The target is a resolvase/invertase-type recombinase catalytic domain-containing protein from Gammaproteobacteria.

Target sequence: MKYKGYVSSREFGGMSIPVPAQNSCIREYVSQKNGTFILPNLESSFDNCFHQLFEALNVLHEGDMIVMYSLTMLPDGIKLETFIDKCKQKKIGLAFVLENISISKNFSKILDELESYKLSKLELNLDEWKLLVEQYY

Starting nanobody, numbered sequentially along the chain: DVQLQESGGGLVQAGGSLRLSCAASGSILDLDLVGWWRQAPGKEREFVARILTGTNIKLADSVKGRFTISIDSAENTLALQMNRLKPEDTAVYYCFAFKYDDYWGQGTQVTVSS

Predicted structure:
Amino acid sequence: MKYKGYVSSREFGGMSIPVPAQNSCIREYVSQKNGTFILPNLESSFDNCFHQLFEALNVLHEGDMIVMYSLTMLPDGIKLETFIDKCKQKKIGLAFVLENISISKNFSKILDELESYKLSKLELNLDEWKLLVEQYY
Amino acid sequence: DVQLQESGGGLVQAGGSLRLSCAASGSILDLDLVGWWRQAPGKEREFVARILTGTNIKLADSVKGRFTISIDSAENTLALQMNRLKPEDTAVYYCFAFKYDDYWGQGTQVTVSS
């Protein structure tokens, strides 16, 4: 099972995590899963640019994964909808190291959960979020 | 690089209908998302309708039941059928597409008179 890394120099979720630290965390995660780690290309520093995120889908096949530090690195709005739709069509999974979440199916319901989490001013408990995702995992 | 050109805008009485069309320089079916946004004077641009290629259609609540979005693959156009138009629908309507980058048309004016 191949894991394509995704890293970004931009802030996400109110955090500024150095790219080398992101890379170390996602590489260690993949090693613990006995997966094959594919090195990320650095995402653009331009706001709202997800070129490398979408490009990752082109190097992967059914059953492979994209791995990133946090679910807060995902885009918002229509870019999130588009990205999740493409993951579903290509049957490519997602892994988020910080939240300890791994998703390989039921993307339609996961899209709704992720949009609710990112759009809501309500503070979703991460443990509750993991429970919801794992129910559908 | 995708170029988008809207047509079909104009002046219509309340309760009337218009059909907007958007021509794309490349195949619309190769795009990840296509849709329509609108901007009324003094307001922010707002979502109207979109199609995710290979999945589903979504419409804004304010236009559900009145507007229909579709792709004509033979003509390579995106269409917006607008029925039972209201003065509140008065806006510049923009065709939008996404694949890696955002692509916007130049807009077409729709004016609904009371």
């Amino acid at each position: 099972m191949k894991y394509k890394g995704y890293v970004s120099s931009r802030e996400f979720g109110g955090m500024s995590i150095p790219v080398p630290a992101q890379n170390s965390c996602i590489r260690e995660y993949v090693s613990q899963k006995n997966g094959t780690f594919i090195l990320p290309n650095l995402e653009s520093s331009f706001d709202n640019c997800f070129h490398q995120l979408f490009e990752a889908l082109n190097v992967l096949h059914e059953g492979d994964m994209i791995v990133m530090y946090s679910l807060t690195m995902l885009p918002d709005g229509i870019k999130l909808e588009t990205f999740i739709d493409k993951c579903k069509q290509k049957k490519i999974g997602l892994a988020f190291v910080l939240e300890n979440i791994s998703i390989s199916k039921n993307f339609s319901k996961i899209l709704d959960e992720l949009e609710s989490y990112k759009l809501s001013k309500l503070e979703l408990n991460l443990d509750e979020w993991k429970l919801l995702v794992e129910q559908y995992y | 690089d995708v170029q988008l050109q809207e047509s079909g805008g104009g002046l219509v009485q309340a309760g009337g209908s218009l059909r907007l069309s958007c021509a794309a320089s490349g195949s619309i079916l190769d795009l990840d998302l296509v849709g329509w946004w609108r901007q009324a004077p003094g307001k922010e641009r707002e979502f109207v309708a979109r199609i995710l290629t290979g999945t589903n259609i979504k419409l804004a609540d304010s236009v559900k039941g009145r507007f229909t979005i579709s792709i004509d693959s033979a003509e390579n156009t995106l269409a917006l059928q607008m029925n039972r138009l209201k003065p509140e629908d008065t806006a510049v309507y923009y065709c939008f597409a996404f694949k890696y980058d955002d692509y916007w048309g130049q807009g077409t004016q729709v004016t609904v008179s009371s």

All structures and effects on binding here are computed, judged from a model's prediction of the interface rather than measured.

## Variant 1: positions 52 and 53

The starting nanobody, the first reference, receives isoleucine in place of Leu52 and leucine in place of Thr53, both in CDR2. Leu52 rests on target Thr82 and Asp85, while Thr53 has a backbone hydrogen bond with target Gln89.

Predicted affinity rises, and this variant becomes the reference. Ile52 adds contact with target Glu81, and Leu53 lies against target Asp85, Lys86 and Gln89. Broader packing on the carbon portions of these polar side chains probably outweighs the lost hydrogen bond.

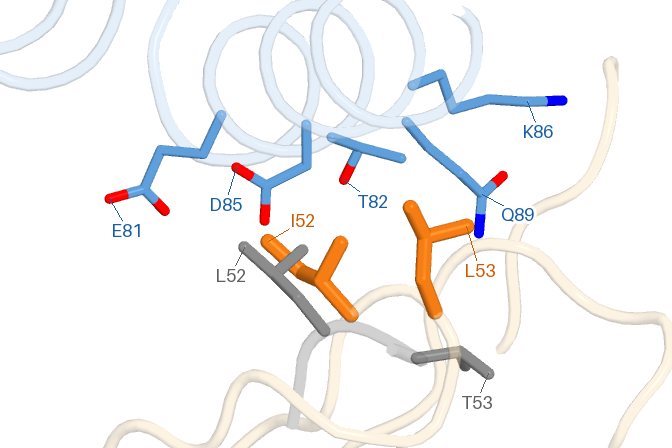
Ile52 and Leu53 by target Glu81, Thr82, Asp85, Lys86 and Gln89, with old side chains gray, new ones orange and target residues blue. Only one of the repeated predictions is pictured each time, with dashes for its possible hydrogen bonds; the description keeps to bonds found in a majority of the models.

## Variant 2: positions 32 and 33

CDR1 takes glutamine in place of Asp32 and valine in place of Leu33. Asp32 forms a salt bridge with target Lys86, and Leu33 touches target Ile78.

Computed binding goes down sharply. The model cannot place the nanobody reliably, so there are no contacts to explain the drop.

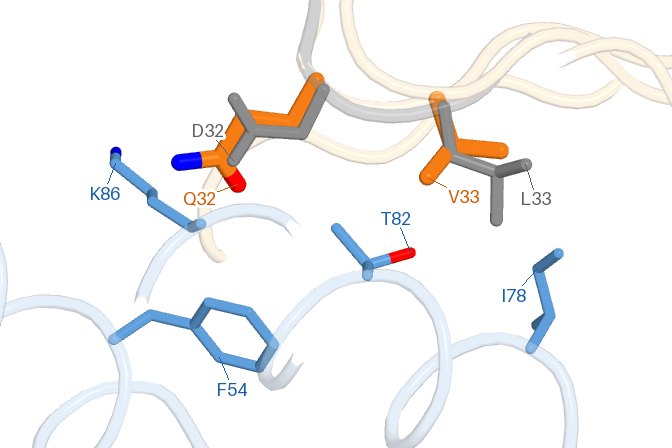
Glutamine in place of Asp32 and valine in place of Leu33, near target Phe54, Ile78, Thr82 and Lys86.

## Variant 3: positions 32 and 58

Serine goes in place of Asp32, and leucine in place of Lys58 in CDR2. The old residues form salt bridges with target Lys86 and Glu81, respectively.

The variant scores far below the reference. Ser32 hydrogen-bonds to target Lys86, but Leu58 finds no lasting partner. Giving up both charge pairs with little new packing may be the cost.

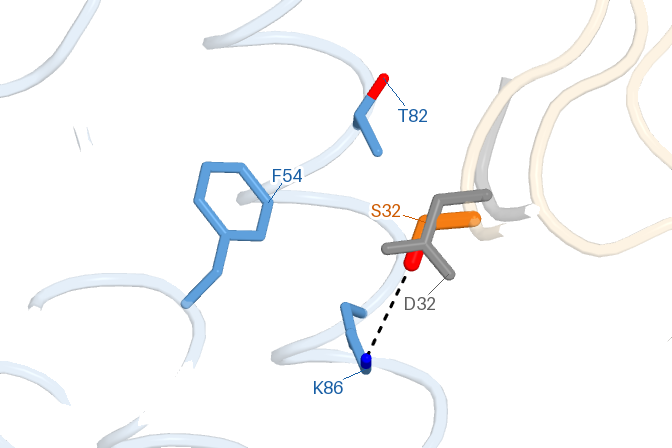
Serine in place of Asp32, near target Phe54, Thr82 and Lys86.

## Variant 4: positions 52 and 102

This variant has valine in place of Ile52 and, in CDR3, asparagine in place of Asp102. Ile52 covers target Glu81, Thr82 and Asp85, and Asp102 pairs with the charge of target Lys79.

It is expected to be a much weaker binder, and its docking is uncertain. Valine offers less packing surface and asparagine has no charge, so either could contribute.

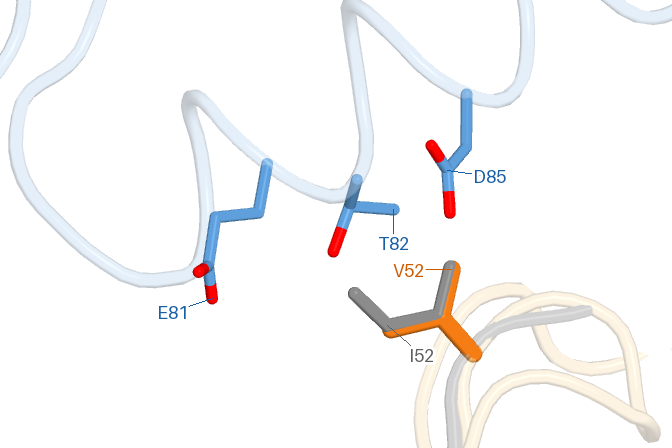
Valine in place of Ile52, overlaid on the reference pose by target Glu81, Thr82 and Asp85.

## Variant 5: positions 50 and 98

The mutations are serine in place of Arg50 in CDR2 and tyrosine in place of Phe98 in CDR3. Arg50 lies against target Ile78 and makes a salt bridge with target Glu81. Phe98 sits on target Phe54 and Lys79.

Predicted affinity falls. Tyr98 keeps the ring's contacts, whereas Ser50 only grazes target Ile78 and loses the salt bridge. That makes the missing arginine the likelier cause.

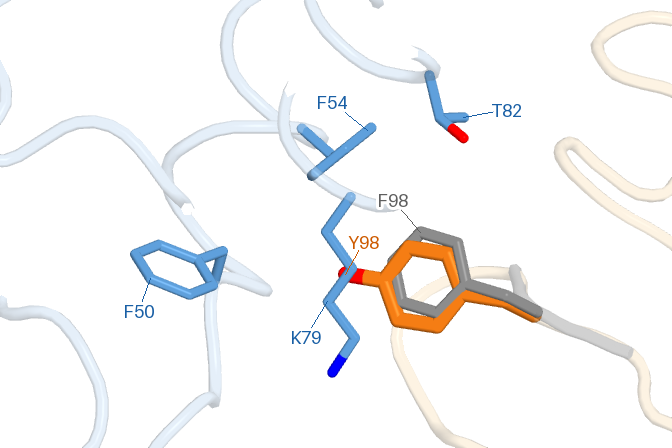
Tyrosine in place of Phe98, among target Phe50, Phe54, Lys79 and Thr82.

## Variant 6: positions 53 and 100

Here valine stands in place of Leu53, and tryptophan in place of Tyr100 in CDR3. Leu53 contacts target Asp85, Lys86 and Gln89. Tyr100 nestles against target His51, Phe54 and Glu55 and hydrogen-bonds to target Glu55 and Asn58.

The variant ranks far lower. Val53 has just a backbone hydrogen bond with target Lys86, and Trp100 engages only target His51. Thinner packing and the absent tyrosine hydroxyl probably both matter.

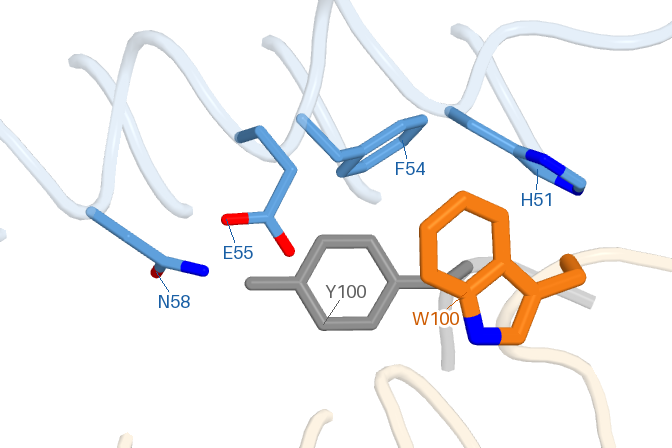
Tryptophan in place of Tyr100, by target His51, Phe54, Glu55 and Asn58.

## Variant 7: positions 32 and 102

Glycine goes in place of Asp32 and tryptophan in place of Asp102. These aspartates make salt bridges with target Lys86 and Lys79, respectively.

Computed binding goes down steeply, and no dependable pose emerges. Neither new residue can complement a lysine's charge, and glycine also offers no side chain for packing, which may explain the loss.

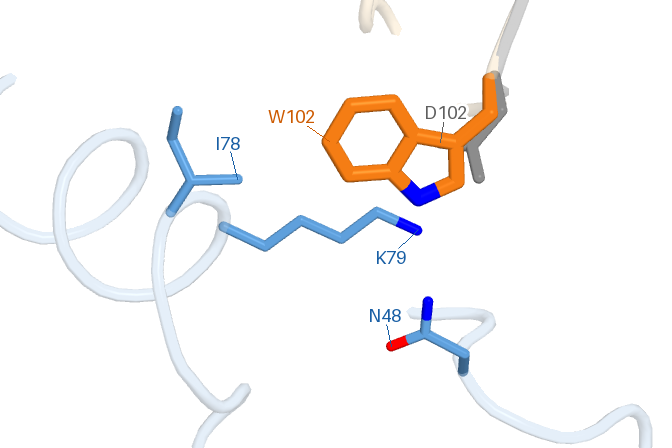
Tryptophan in place of Asp102, overlaid on the reference pose by target Asn48, Ile78 and Lys79.

## Variant 8: positions 53 and 102

The nanobody gets phenylalanine in place of Leu53 and tyrosine in place of Asp102. Leu53 leans on target Asp85, Lys86 and Gln89, and Asp102 pairs with target Lys79.

A much weaker binder is predicted, again without a trustworthy pose. Removing the acid at 102 is a recurring suspect, though the ring at 53 may also fit poorly.

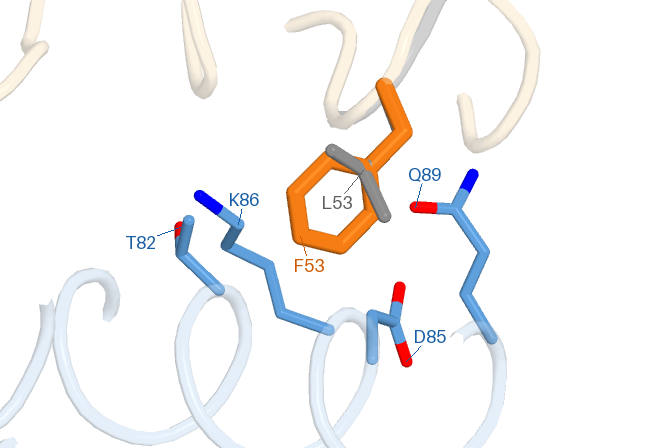
Phenylalanine in place of Leu53, overlaid on the reference pose by target Thr82, Asp85, Lys86 and Gln89.

## Variant 9: positions 52 and 102

Phenylalanine in place of Ile52 accompanies tyrosine in place of Asp102. Ile52 touches target Glu81, Thr82 and Asp85, while Asp102 holds the salt bridge to target Lys79.

This variant scores far below the reference, with its placement unresolved. Since it also lacks the charge at 102, it says little about phenylalanine at 52 alone.

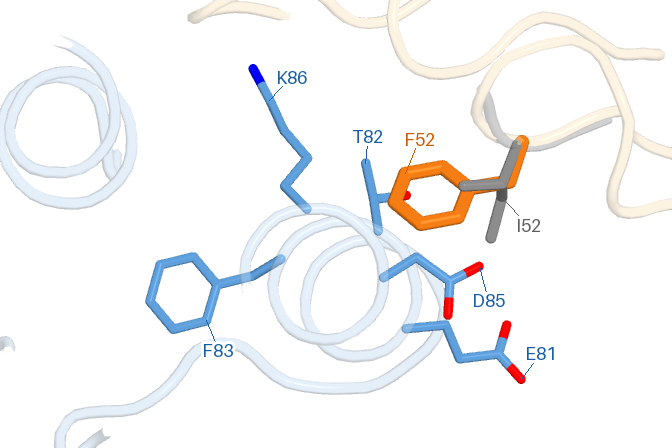
Phenylalanine in place of Ile52, overlaid on the reference pose by target Glu81, Thr82, Phe83, Asp85 and Lys86.

## Variant 10: positions 96 and 102

CDR3 receives tyrosine in place of Phe96 and glutamate in place of Asp102. Phe96 has no consistent target contact in the reference, and Asp102 forms its salt bridge with target Lys79.

Computed binding goes up, and both mutations pass into the new reference. Tyr96 reaches target Ile78, and Glu102 lies along target Lys79, although this model shows packing there rather than a salt bridge. Slightly longer side chains plausibly add contact while keeping a negative charge near the lysine.

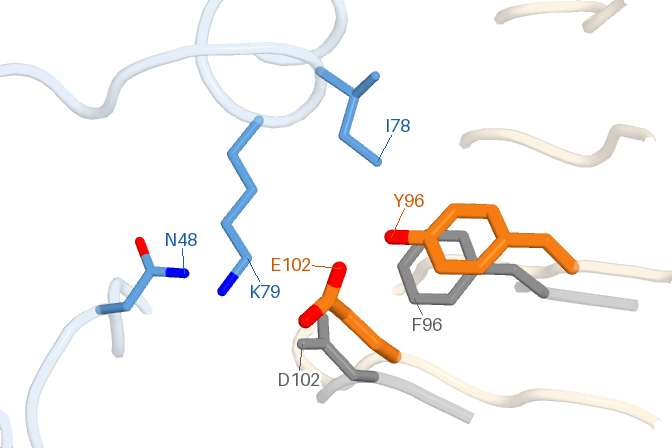
Tyrosine in place of Phe96 and glutamate in place of Asp102, by target Asn48, Ile78 and Lys79.

## Variant 11: positions 32 and 33

CDR1 now takes tryptophan in place of Asp32 and alanine in place of Leu33. Asp32 touches target Thr82 and forms a salt bridge with target Lys86. Leu33 only brushes target Ile78 and Thr82 in this reference.

The variant is expected to be a stronger binder and becomes the reference. Trp32 spreads across target Phe54, Thr82 and Lys86, and Ala33 meets target Ile78, which the nanobody's framework Trp37 no longer touches. The broad ring appears to compensate for the salt bridge, as glutamine, serine and glycine presumably could not. Its small neighbor may give it room.

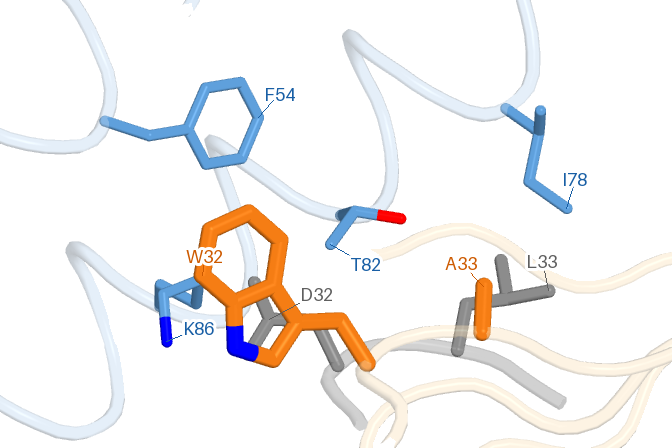
Tryptophan in place of Asp32 and alanine in place of Leu33, by target Phe54, Ile78, Thr82 and Lys86.

## Variant 12: positions 33 and 100

Asparagine goes in place of Ala33, which touches target Ile78, and tryptophan in place of Tyr100. The tyrosine contacts target His51, Phe54 and Glu55 and hydrogen-bonds to target Glu55 and Asn58.

Predicted affinity falls by a wide margin. Asn33 gains a hydrogen bond to target Thr82, and Trp100 preserves the packing but loses the bonds to target Glu55 and Asn58. The reference's salt bridge from Glu102 to target Lys79 also disappears. These polar losses likely outweigh the gain.

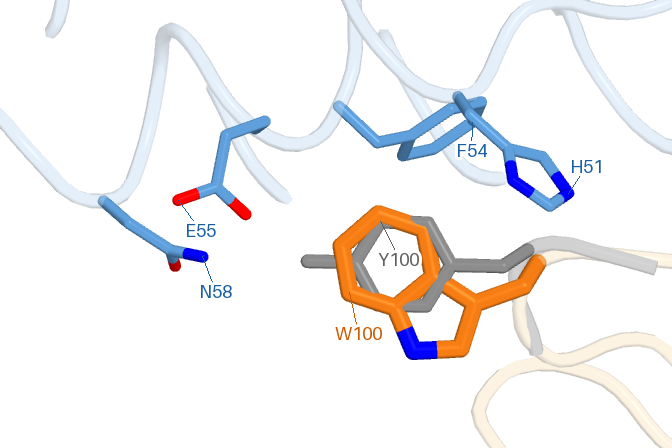
Tryptophan in place of Tyr100, near target His51, Phe54, Glu55 and Asn58.

## Variant 13: positions 53 and 100

This variant carries isoleucine in place of Leu53 and phenylalanine in place of Tyr100. Leu53 rests on target Asp85 and Lys86, and Tyr100 combines ring packing with hydrogen bonds to target Glu55 and Asn58.

It ranks much lower. Phe100 packs as tyrosine does but lacks those hydrogen bonds, pointing again to the hydroxyl. Ile53 also loses steady contact, suggesting that side chains branched near the backbone, like valine earlier, pack poorly here.

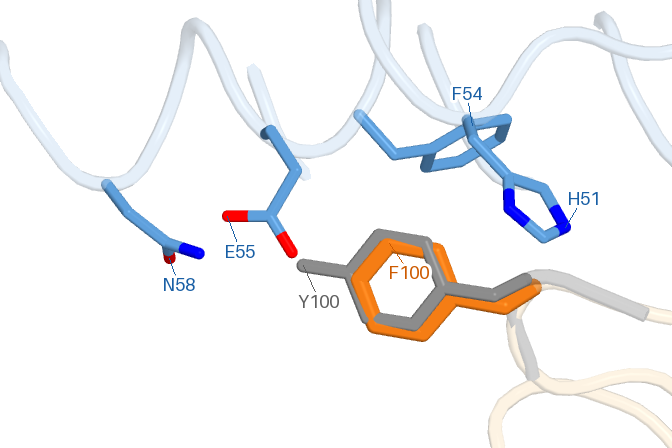
Phenylalanine in place of Tyr100, by target His51, Phe54, Glu55 and Asn58.

## Variant 14: positions 53 and 98

The mutations are tryptophan in place of Leu53 and methionine in place of Phe98. Leu53 contacts target Asp85 and Lys86, and Phe98 contacts target Phe54, Lys79 and Thr82.

The variant scores below the reference. Trp53 keeps leucine's partners and adds packing and a hydrogen bond to the backbone at target Thr82. However, the nanobody's Trp32 loses target Thr82 and Lys86, and Met98 misses target Phe54. The tryptophans may compete for the same surface.

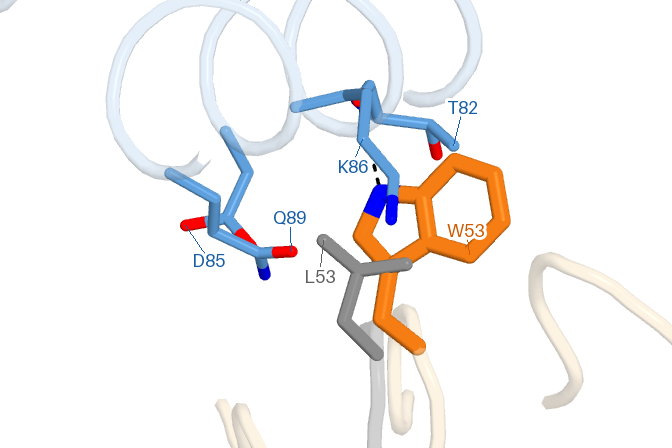
Tryptophan in place of Leu53, by target Thr82, Asp85, Lys86 and Gln89.

## Variant 15: positions 101 and 102

CDR3 gets glutamate in place of Asp101 and tyrosine in place of Glu102. Asp101 hydrogen-bonds to target His51, and Glu102 has both packing and a salt bridge with target Lys79.

Computed binding goes down heavily, and the pose becomes unreliable. The same happens in every variant without an acid at 102, although each carries a second mutation.

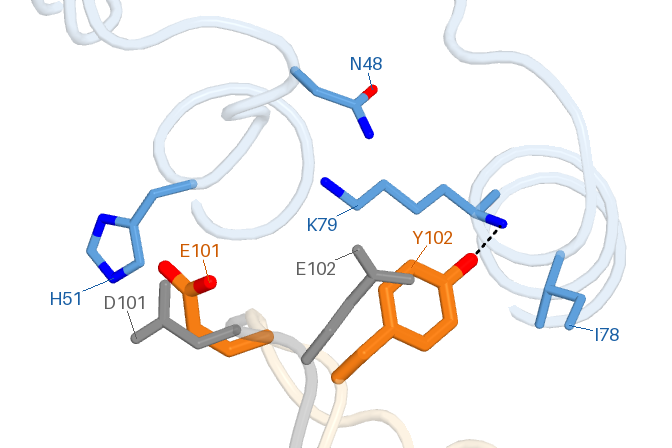
Glutamate in place of Asp101 and tyrosine in place of Glu102, overlaid on the reference pose by target Asn48, His51, Ile78 and Lys79.

## What the predictions favor

Variant 11 is the best design, with a confidently modelled interface and predicted binding far above the start. It carries the mutations to Trp32, Ala33, Ile52, Leu53, Tyr96 and Glu102.

Final sequence: DVQLQESGGGLVQAGGSLRLSCAASGSILDLWAVGWWRQAPGKEREFVARIILGTNIKLADSVKGRFTISIDSAENTLALQMNRLKPEDTAVYYCYAFKYDEYWGQGTQVTVSS

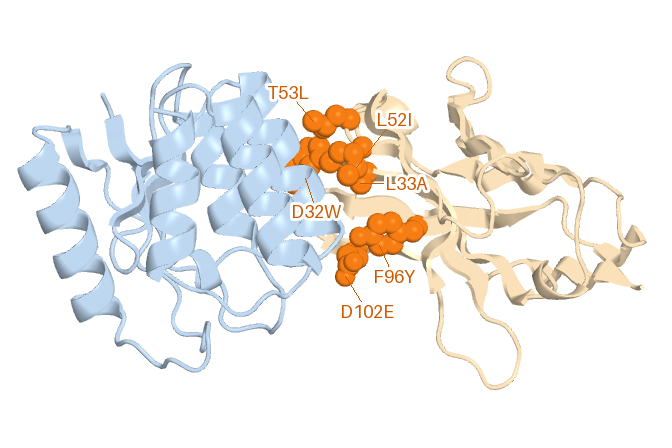
The final complex, with the target pale blue, the nanobody pale orange and side chains that differ from the start as orange spheres.

On this mostly helical site, the predictions favor close packing supported by well-placed polar groups. Mutations were tested in pairs, so individual preferences remain inferences.

In CDR3, they favor tyrosine at 100, with its hydroxyl available to target Glu55 and Asn58, and an acid at 102 facing target Lys79. Aromatic rings suit position 98, against target Phe54, and position 96, against target Ile78, while Asp101 bonds to target His51.

In CDR2, they favor arginine at 50 for target Glu81, and medium aliphatic side chains, Ile52 and Leu53, along the target helix from Glu81 to Lys86. In CDR1, they favor a large ring at 32, spanning target Phe54, Thr82 and Lys86, beside a small residue at 33.

The changes to avoid are removing the charge at 102, replacing Tyr100 with a ring lacking its hydroxyl, shortening Arg50, putting a small neutral residue at 32, and placing β-branched or bulky aromatic side chains at 53.